# Mutating a minibinder against Sclerotinia sclerotiorum ATG12

Target, the ubiquitin-like protein ATG12: MTSSLLLTNLPHDSSSALEHAFSFPTAKITVRFQPIGSAPILQRPVSKISSSQQRFETVVAYLRRVLKLDRKGGEGDSVFLYVNSCFAPALDEVVGNLHRCFKDSKDQLIVTYSMTPAFG

Starting binder, 75 residues: SSKEEEMYALVKLIVKYLGKEYEDGPDAKEVEKALMKAMEKGSPEELREELKDYYMGISDEQIDVVIKLMKRVLN

Here is the predicted structure of the unmutated complex.
């Protein structure tokens, strides 16, 4: 069963319930998405993610989602993500480590992405 | 309307807590408008999609809490 543990004993007061569901102890880092070539420009290219709890696969999944790549027949739709210009991080890499190693002068993790066409 | 004002007050509170969790995230007014629109349609699925589009890494369990709180107001 997918857990509904947060719903168990959820406080009746809305403020308390939100505090219960949304923890604030983790540091966040800023991710800026930049398209390469003909990749679509995002309406909102900047997002925050937990530096210590989230892995790069979350970043990939989010980008695929906002680019609408997971619709029917989407298995062939590829997107390629890079940091530091040419490095493709492993999916299990902790985002905080990527940020520490590759953040820019504005304290942002720049993630570039390409839709490199699938052709023969 | 009192119920509409109550819902909007809750939506503002939700966005405030999401803003704390996702500091420097999406524009608060934009998210508030999107959440009010999703509730007007009565679509929990649309609400879930909107939250995932706005907040990288938000969990389905956290979204479930948001949905439950908004449903409490509709009672």
């Amino acid at each position: 069963m997918t857990s509904s543990l947060l719903l168990t004993n959820l406080p009746h007061d809305s403020s308390s319930a939100l505090e219960h569901a949304f923890s604030f102890p983790t540091a966040k880092i800023t991710v800026r998405f930049q398209p390469i070539g003909s990749a679509p420009i995002l309406q909102r290219p900047v997002s925050k993610i937990s530096s210590s709890q989230q892995r790069f696969e979350t970043v990939v999944a989010y980008l695929r989602r906002v680019l609408k790549l997971d619709r029917k027949g989407g298995e062939g739709d590829s997107v390629f993500l890079y940091v530091n210009s040419c490095f493709a991080p492993a999916l299990d890499e902790v985002v905080g480590n990527l940020h520490r190693c590759f953040k820019d002068s504005k304290d942002q993790l720049i993630v570039t992405y390409s839709m490199t066409p699938a052709f023969g | 309307s009192s119920k509409e004002e109550e819902m909007y007050a809750l939506v503002k509170l939700i966005v405030k807590y999401l803003g704390k969790e996702y500091e420097d995230g999406p524009d608060a007014k934009e998210v508030e408008k999107a959440l009010m629109k999703a509730m007007e349609k009565g679509s929990p699925e649309e609400l879930r999609e909107e939250l995932k589009d706005y907040y990288m890494g938000i969990s389905d369990e956290q979204i479930d809490v948001v949905i439950k709180l908004m449903k409490r107001v509709l009672n």

All structures and binding outcomes here are computed predictions, and none comes from an assay.

The site includes a helical face (target Ser14, Leu18, Phe22), a hydrophobic pocket (target Val31, Ile49, Val59, Tyr62) and several basic side chains (target Lys28, Arg44, Lys48, Arg65). Binder helices 1 and 4 cover the face, loop residue Met56 sits in the pocket, and helix 3 meets target Arg44 and Arg65. Each round mutates the baseline, the best design so far. Residues are the binder's unless marked as the target's.

## Round 1: Y17A, G25S

Tyr17, in helix 1, hydrogen-bonds to target Ser15 and lies against target Leu18, Glu19 and Phe24. Loop residue Gly25 grazes target Arg44. The pair is evaluated for binding, and the computed call is neutral.

The pose shifts, with Ala17 meeting target Leu18, Phe22 and Lys28 and Ser25 making no steady contact. Repositioning may offset the lost ring. The baseline stays.

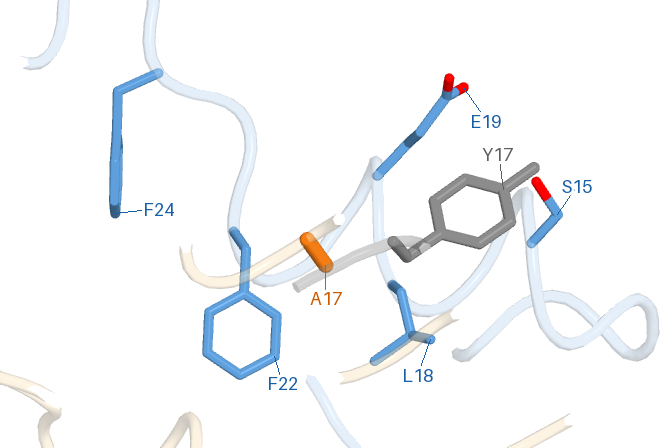
Y17A, with the old side chain gray, the new one orange, and target residues including Ser15, Leu18 and Phe22 blue. Only one of the repeated predictions is pictured each time, with dashes for its possible hydrogen bonds; a bond that most other predictions lack is treated as absent in the text.

## Round 2: Y17L, E49D

Tyr17 rests on the helical face, and Glu49 in helix 3 salt-bridges target Arg65. With these mutations, the binder likely ranks alongside the baseline.

In a shifted pose, Leu17 covers target Leu18, Glu19 and Phe22, while Asp49 keeps the bridge. Both seem to preserve the essential chemistry. Neither is kept.

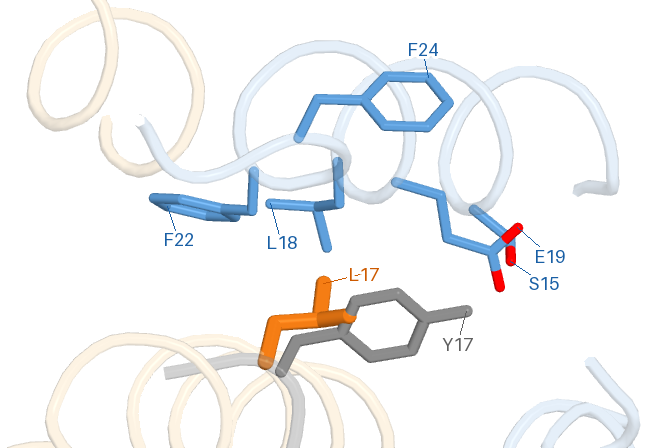
Y17L beside target Leu18, Glu19 and Phe22.

## Round 3: I14F, E23A, K52D, G57H

Ile14 touches target Leu18, and Lys52 target Arg65. In the loops, Glu23 brushes target Lys48, and Gly57 target Gln54 and Thr58. The mutations may render the binder far less potent at binding than the baseline.

Asp52 gains a salt bridge, Phe14 reaches target Phe22 and His57 meets target Gln54, but the pose moves and Leu13 and Leu18 lose packing. The added contacts apparently cannot compensate, and the set is dropped.

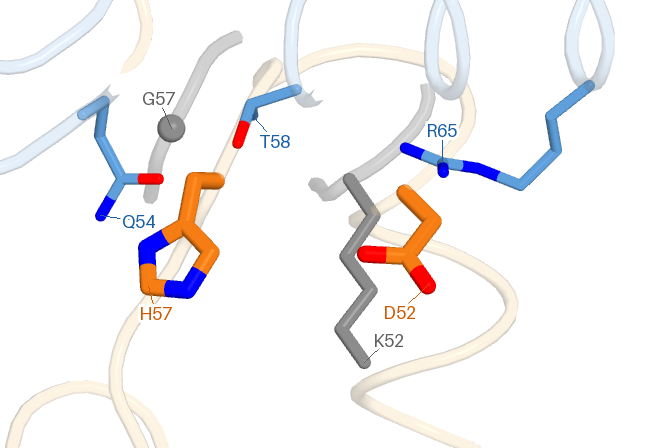
K52D and G57H with target Gln54, Thr58 and Arg65.

## Round 4: Y22E, Q62I

Tyr22 has no steady partner. Gln62, in helix 4, hydrogen-bonds to the backbone of target Ala21 and touches target Phe22. The predicted verdict on this variant is inconsequential.

Glu22 salt-bridges target Lys28, while Ile62 keeps the packing without the hydrogen bond. Gains and losses may cancel, and the baseline stands.

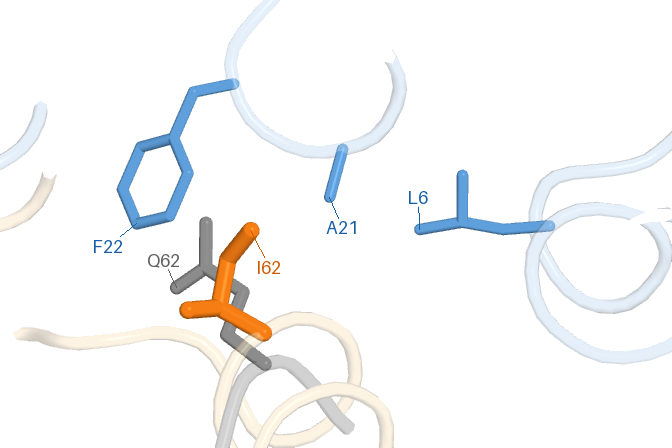
Q62I near target Leu6, Ala21 and Phe22.

## Round 5: E21A, P44Y

Glu21, in helix 1, touches target Phe22 and salt-bridges target Lys28. Pro44, in helix 3, has no steady contact. Against the baseline, the pair likely wins on binding.

Ala21 gives up the bridge, keeps a backbone hydrogen bond with target Lys28, and nestles against target Phe22 and Phe24. A small nonpolar residue plausibly suits this aromatic patch. Tyr44 stays off the interface, though an indirect contribution is possible. Both are carried forward.

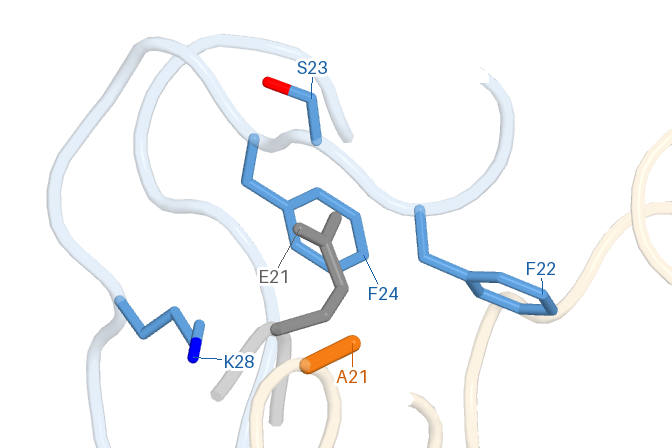
E21A with target Phe22, Phe24 and Lys28.

## Round 6: Y17F, K20R

Tyr17 hydrogen-bonds to target Ser15, and Lys20 now pairs with target Glu19. The mutations are predicted to preserve the baseline's affinity.

Phe17 still covers target Leu18 and Glu19, and Arg20 retains the salt bridge, so the hydroxyl looks dispensable. Neither is adopted.

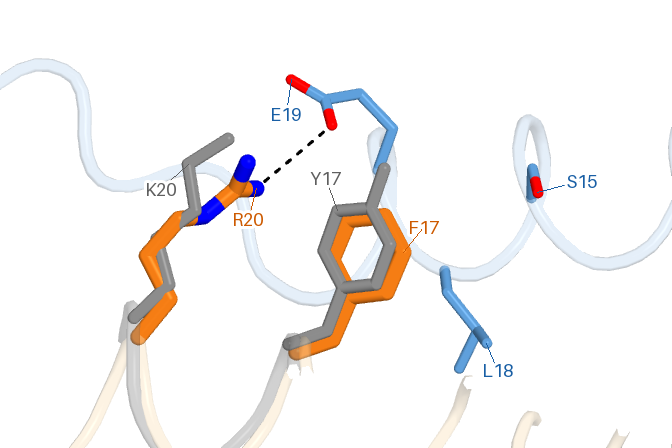
Y17F and K20R beside target Ser15, Leu18 and Glu19.

## Round 7: L13Y, Y17G, M56W, I58M

Leu13 and Tyr17 both contact target Leu18, Met56 occupies the pocket, and Ile58 touches target Phe22. On evaluation for binding, the computed call is strongly unfavorable.

No reliable pose emerges. Tryptophan may overfill the pocket and glycine may loosen helix 1, but the four effects cannot be separated. All are discarded.

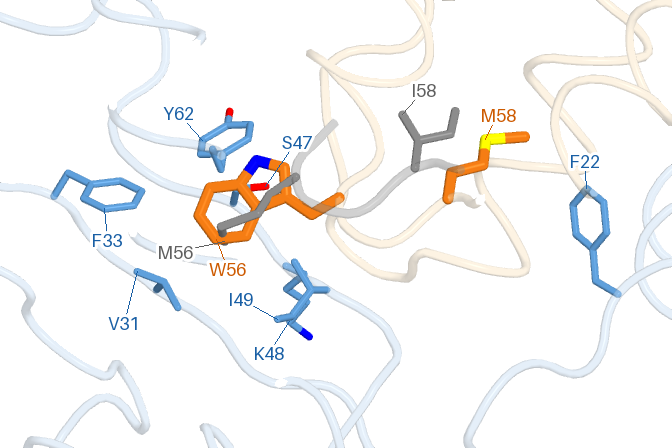
M56W and I58M among target Phe22, Val31, Ile49 and Tyr62.

## Round 8: Y17N, P26E, K52D, Q62W

Tyr17 and Gln62 hydrogen-bond to the helical face, Pro26 leans on target Arg44, and Lys52 lies near the like-charged target Arg65. With this set, the binder likely ranks far below the baseline, which stays.

The binder cannot be placed with confidence. One possibility is that Trp62 is too bulky beside target Ala21 and Phe22.

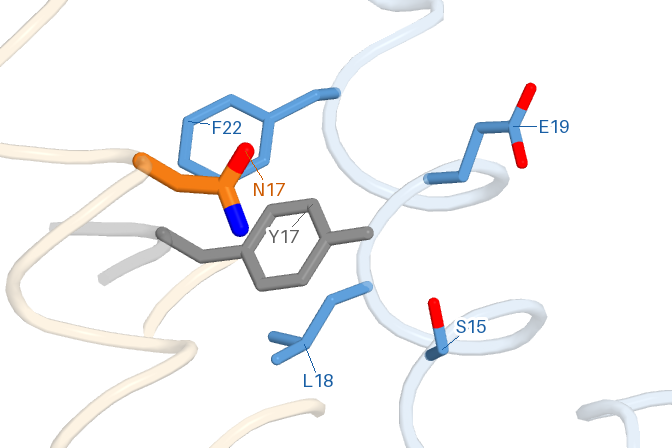
Y17N with target Ser15, Leu18 and Glu19.

## Round 9: D24Q, L69F

Loop residue Asp24 touches target Val46 and Ser47. Leu69, in helix 4, sits against target Ser14, Ala17 and Leu18. The pair may leave the binder much less potent at binding than the baseline.

Gln24 moves to target Ser47 and Lys48. Phe69 keeps leucine's partners, but Leu13 and Ile14 lose contacts, suggesting that the ring crowds helix 1 off their shared surface. Both are dropped.

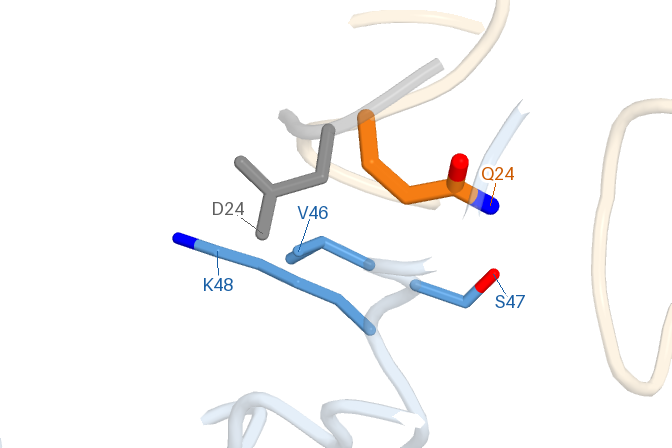
D24Q along target Val46, Ser47 and Lys48.

## Round 10: L13W, P26W

Leu13 contacts target Ser14, Ser15 and Leu18, and Pro26 target Arg44. The modelled verdict on the variant is severely detrimental.

Trp13 adds target Leu7 and Leu10, and Trp26 stays on target Arg44, yet Ile58 loses target Phe22. The extra bulk may disturb the fit elsewhere. Neither is kept.

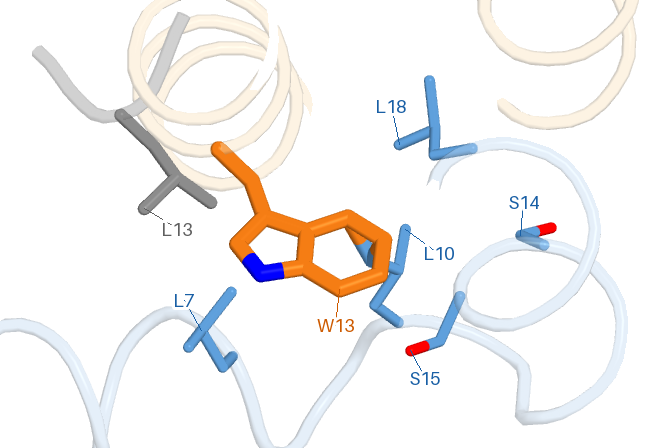
L13W among target Leu7, Leu10, Ser14 and Leu18.

## Round 11: Y8K, K20R, Y22F, Y54E

Tyr8 has no steady partner, Lys20 pairs with target Glu19, Tyr22 touches target Phe22 and Phe24, and Tyr54 skims target Arg44 and Tyr62. Against the baseline, the set likely loses on binding, though with some doubt.

Arg20 and Phe22 retain those contacts. Glu54 and Asp24 both salt-bridge target Arg44, which Pro26 no longer touches. The contacts offer no clear explanation, and the baseline holds.

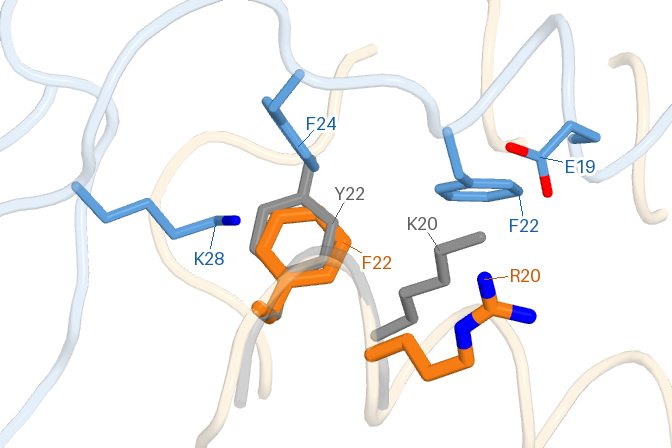
Y22F and K20R with target Glu19, Phe22 and Phe24.

## Round 12: Y54L, R72E

Tyr54 lightly touches target Arg44 and Tyr62, while Arg72 in helix 4 hydrogen-bonds to target Ser14. Compared with the baseline, the pair is predicted to maintain affinity.

Leu54 remains marginal and Glu72 makes no steady contact, so the arginine's bond seems to matter little. The baseline is unchanged.

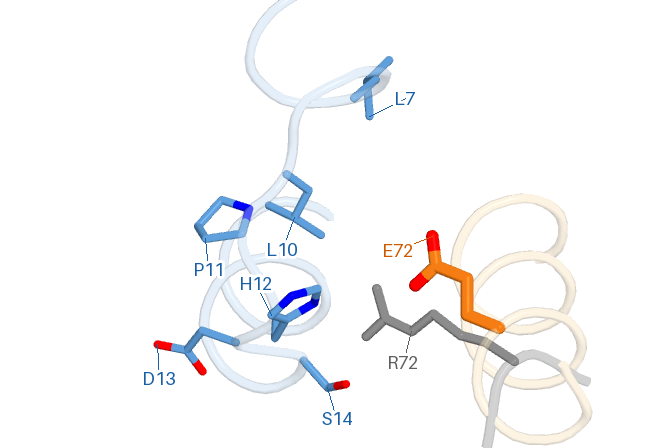
R72E near target Pro11, His12, Asp13 and Ser14.

## Round 13: L10K, M56I, I58Y, L69T

Leu10 grazes target Ser14, Met56 fills the pocket, and Ile58 and Leu69 lie on the helical face. The set is evaluated for binding, and the predicted call is heavily unfavorable.

There is no dependable pose. Branched isoleucine may fit the pocket less well than flexible methionine, and threonine offers less hydrophobic surface than leucine, but no cause is isolated. None is retained.

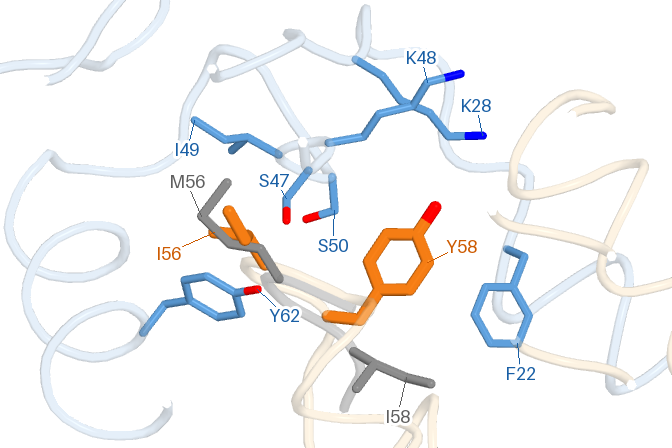
M56I and I58Y with target Phe22, Ile49 and Tyr62.

## Round 14: V66I, R72V

In helix 4, Val66 touches target Phe22 and Arg72 bonds to target Ser14. So mutated, the binder likely ranks below the baseline.

Ile66 keeps its partner, Val72 settles on target Pro11, and Glu23, Asp24 and Pro26 lose contacts. Valine, a poor helix former, may alter how the binder sits. The pair is dropped.

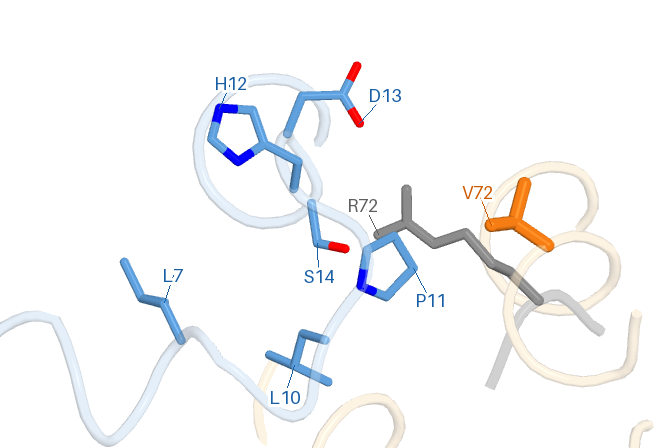
R72V beside target Pro11 and Ser14.

## Round 15: V66I, R72E

Val66 and Arg72 again start on target Phe22 and Ser14, respectively. This pair may render the binder about as potent at binding as the baseline, which stays.

Ile66 holds its contact, and Glu72 just brushes target Leu10. Only position 72 differs from round 14, pointing to valine as the liability there.

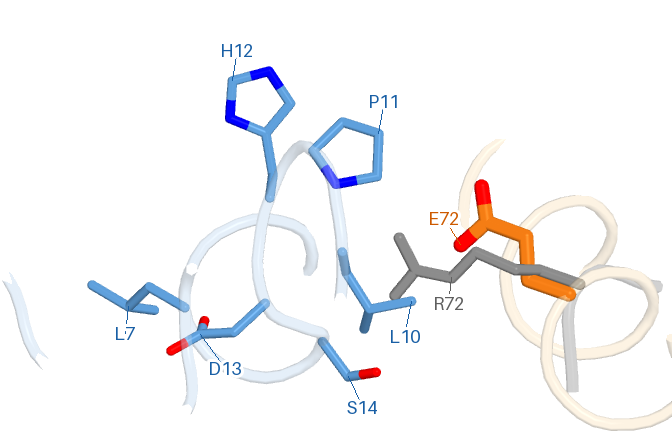
R72E with target Leu10 and Ser14.

## Round 16: Y8K, E23G, E50N, R72E

Tyr8 and Glu50 lack steady contacts, Glu23 salt-bridges target Lys28 and Lys48, and Arg72 bonds to target Ser14. The computed verdict is inconsequential.

Gly23 forfeits both bridges and Glu72 approaches the like-charged target Asp13. These charges may count for little because water screens them. Nothing is carried forward.

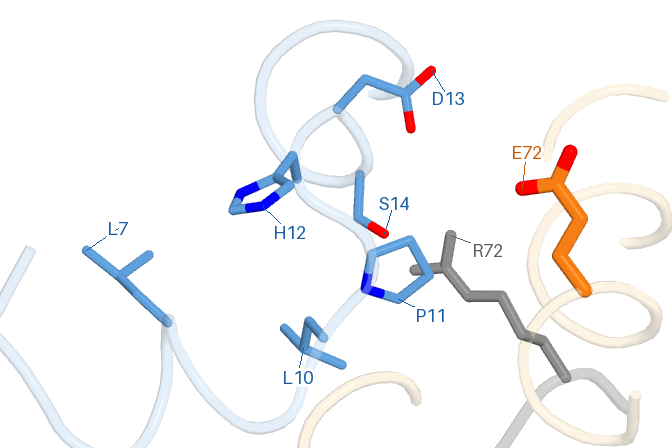
R72E near target Asp13 and Ser14.

## Round 17: S2N, Y17H, E50N, Y54F

Ser2 and Glu50 are off the interface, Tyr17 bonds to target Ser15, and Tyr54 skims target Arg44 and Tyr62. Against the baseline, the set likely wins narrowly on binding.

His17 lies against target Ser15, Leu18 and Glu19 without the hydrogen bond, and the other three gain no partners. The contacts leave the improvement unexplained. All four join the baseline.

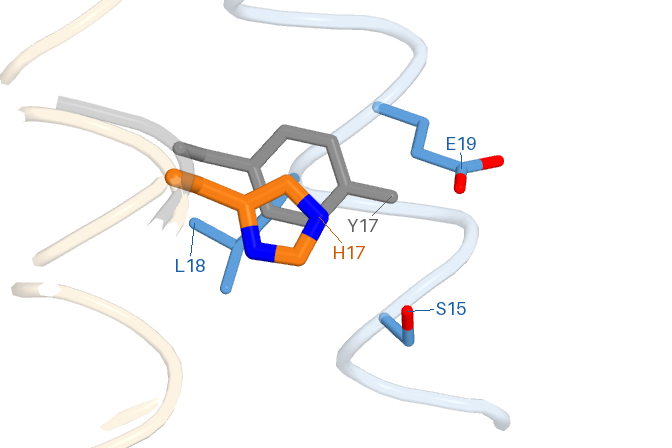
Y17H beside target Ser15, Leu18 and Glu19.

## Round 18: K52E, M56G, Q62W, R72I

Lys52 touches target Arg65, and Met56 fills the pocket. Gln62 bonds to the backbone of target Ala21, and Arg72 now to that of target Pro11 and His12. The set is predicted to reduce affinity sharply from the baseline.

No trustworthy pose results. Glycine would leave the pocket empty, a plausible cause, though Trp62 may also clash. The set is discarded.

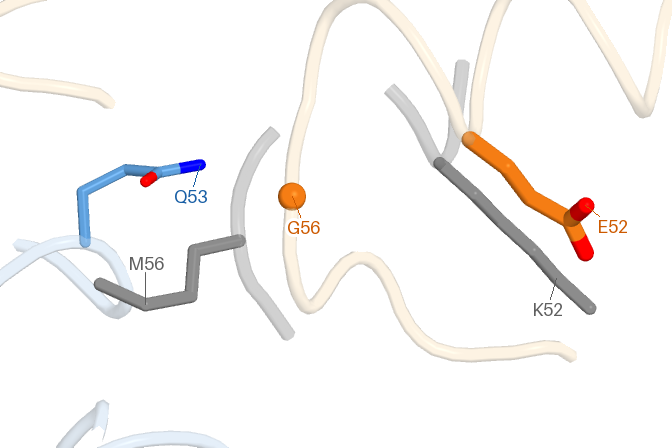
M56G and K52E with target Gln53, the old binder overlaid on the new pose.

## Round 19: Y22F, E61S

Tyr22 rests on target Phe22, and Glu61 in helix 4 on target Ser3. Evaluated for binding, the pair draws a slightly favorable prediction.

Binder Phe22 contacts both target Phe22 and Phe24, while Ser61 has no steady partner. The less polar ring may suit this patch, although neither mutation is tested alone. Both are kept.

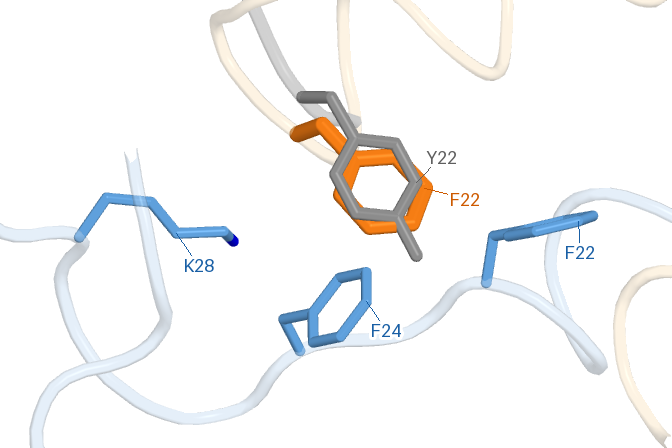
Y22F with target Phe22, Phe24 and Lys28.

## The resulting design

The best design comes from round 19: SNKEEEMYALVKLIVKHLGKAFEDGPDAKEVEKALMKAMEKGSYEELRENLKDFYMGISDSQIDVVIKLMKRVLN

It carries S2N, Y17H, E21A, Y22F, P44Y, E50N, Y54F and E61S. It is predicted to bind far better than the start, with a confidently modelled interface.

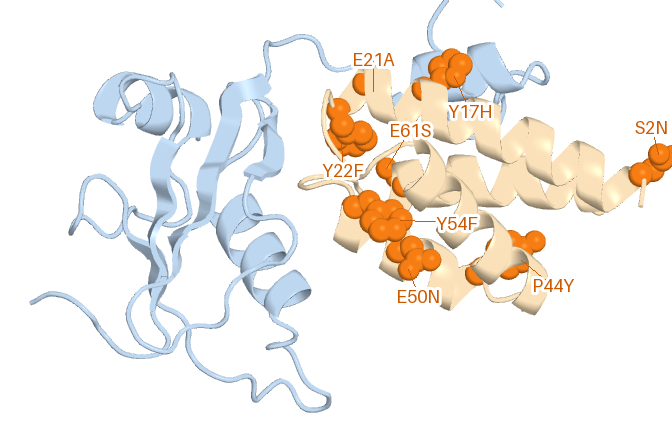
The final complex, with the target pale blue, the binder pale orange and side chains that differ from the start as orange spheres.

## What this target wants

The predictions favor medium-sized hydrophobic residues on the helical face: Leu13, Ile14 and Leu69 around target Leu18, and binder Leu18, Ile58 and Val66 around target Phe22. They favor keeping flexible Met56 in the pocket. Against target Phe22 and Phe24, the preferred designs place a small residue at binder position 21 and an aromatic ring at 22.

Acidic Glu49 and Asp53 complement target Arg65, and Gln62 bonds to the target backbone, though isoleucine appears tolerated there. Position 17 accepts alanine, leucine or several rings, and the charges at 23 and 72 look expendable.

The predictions argue against large aromatics at 13, 62 and 69, against replacing Met56, and against valine at 72. Most of these warnings are inferred from combined mutations. Added contacts are a poor guide when existing packing is lost along the way.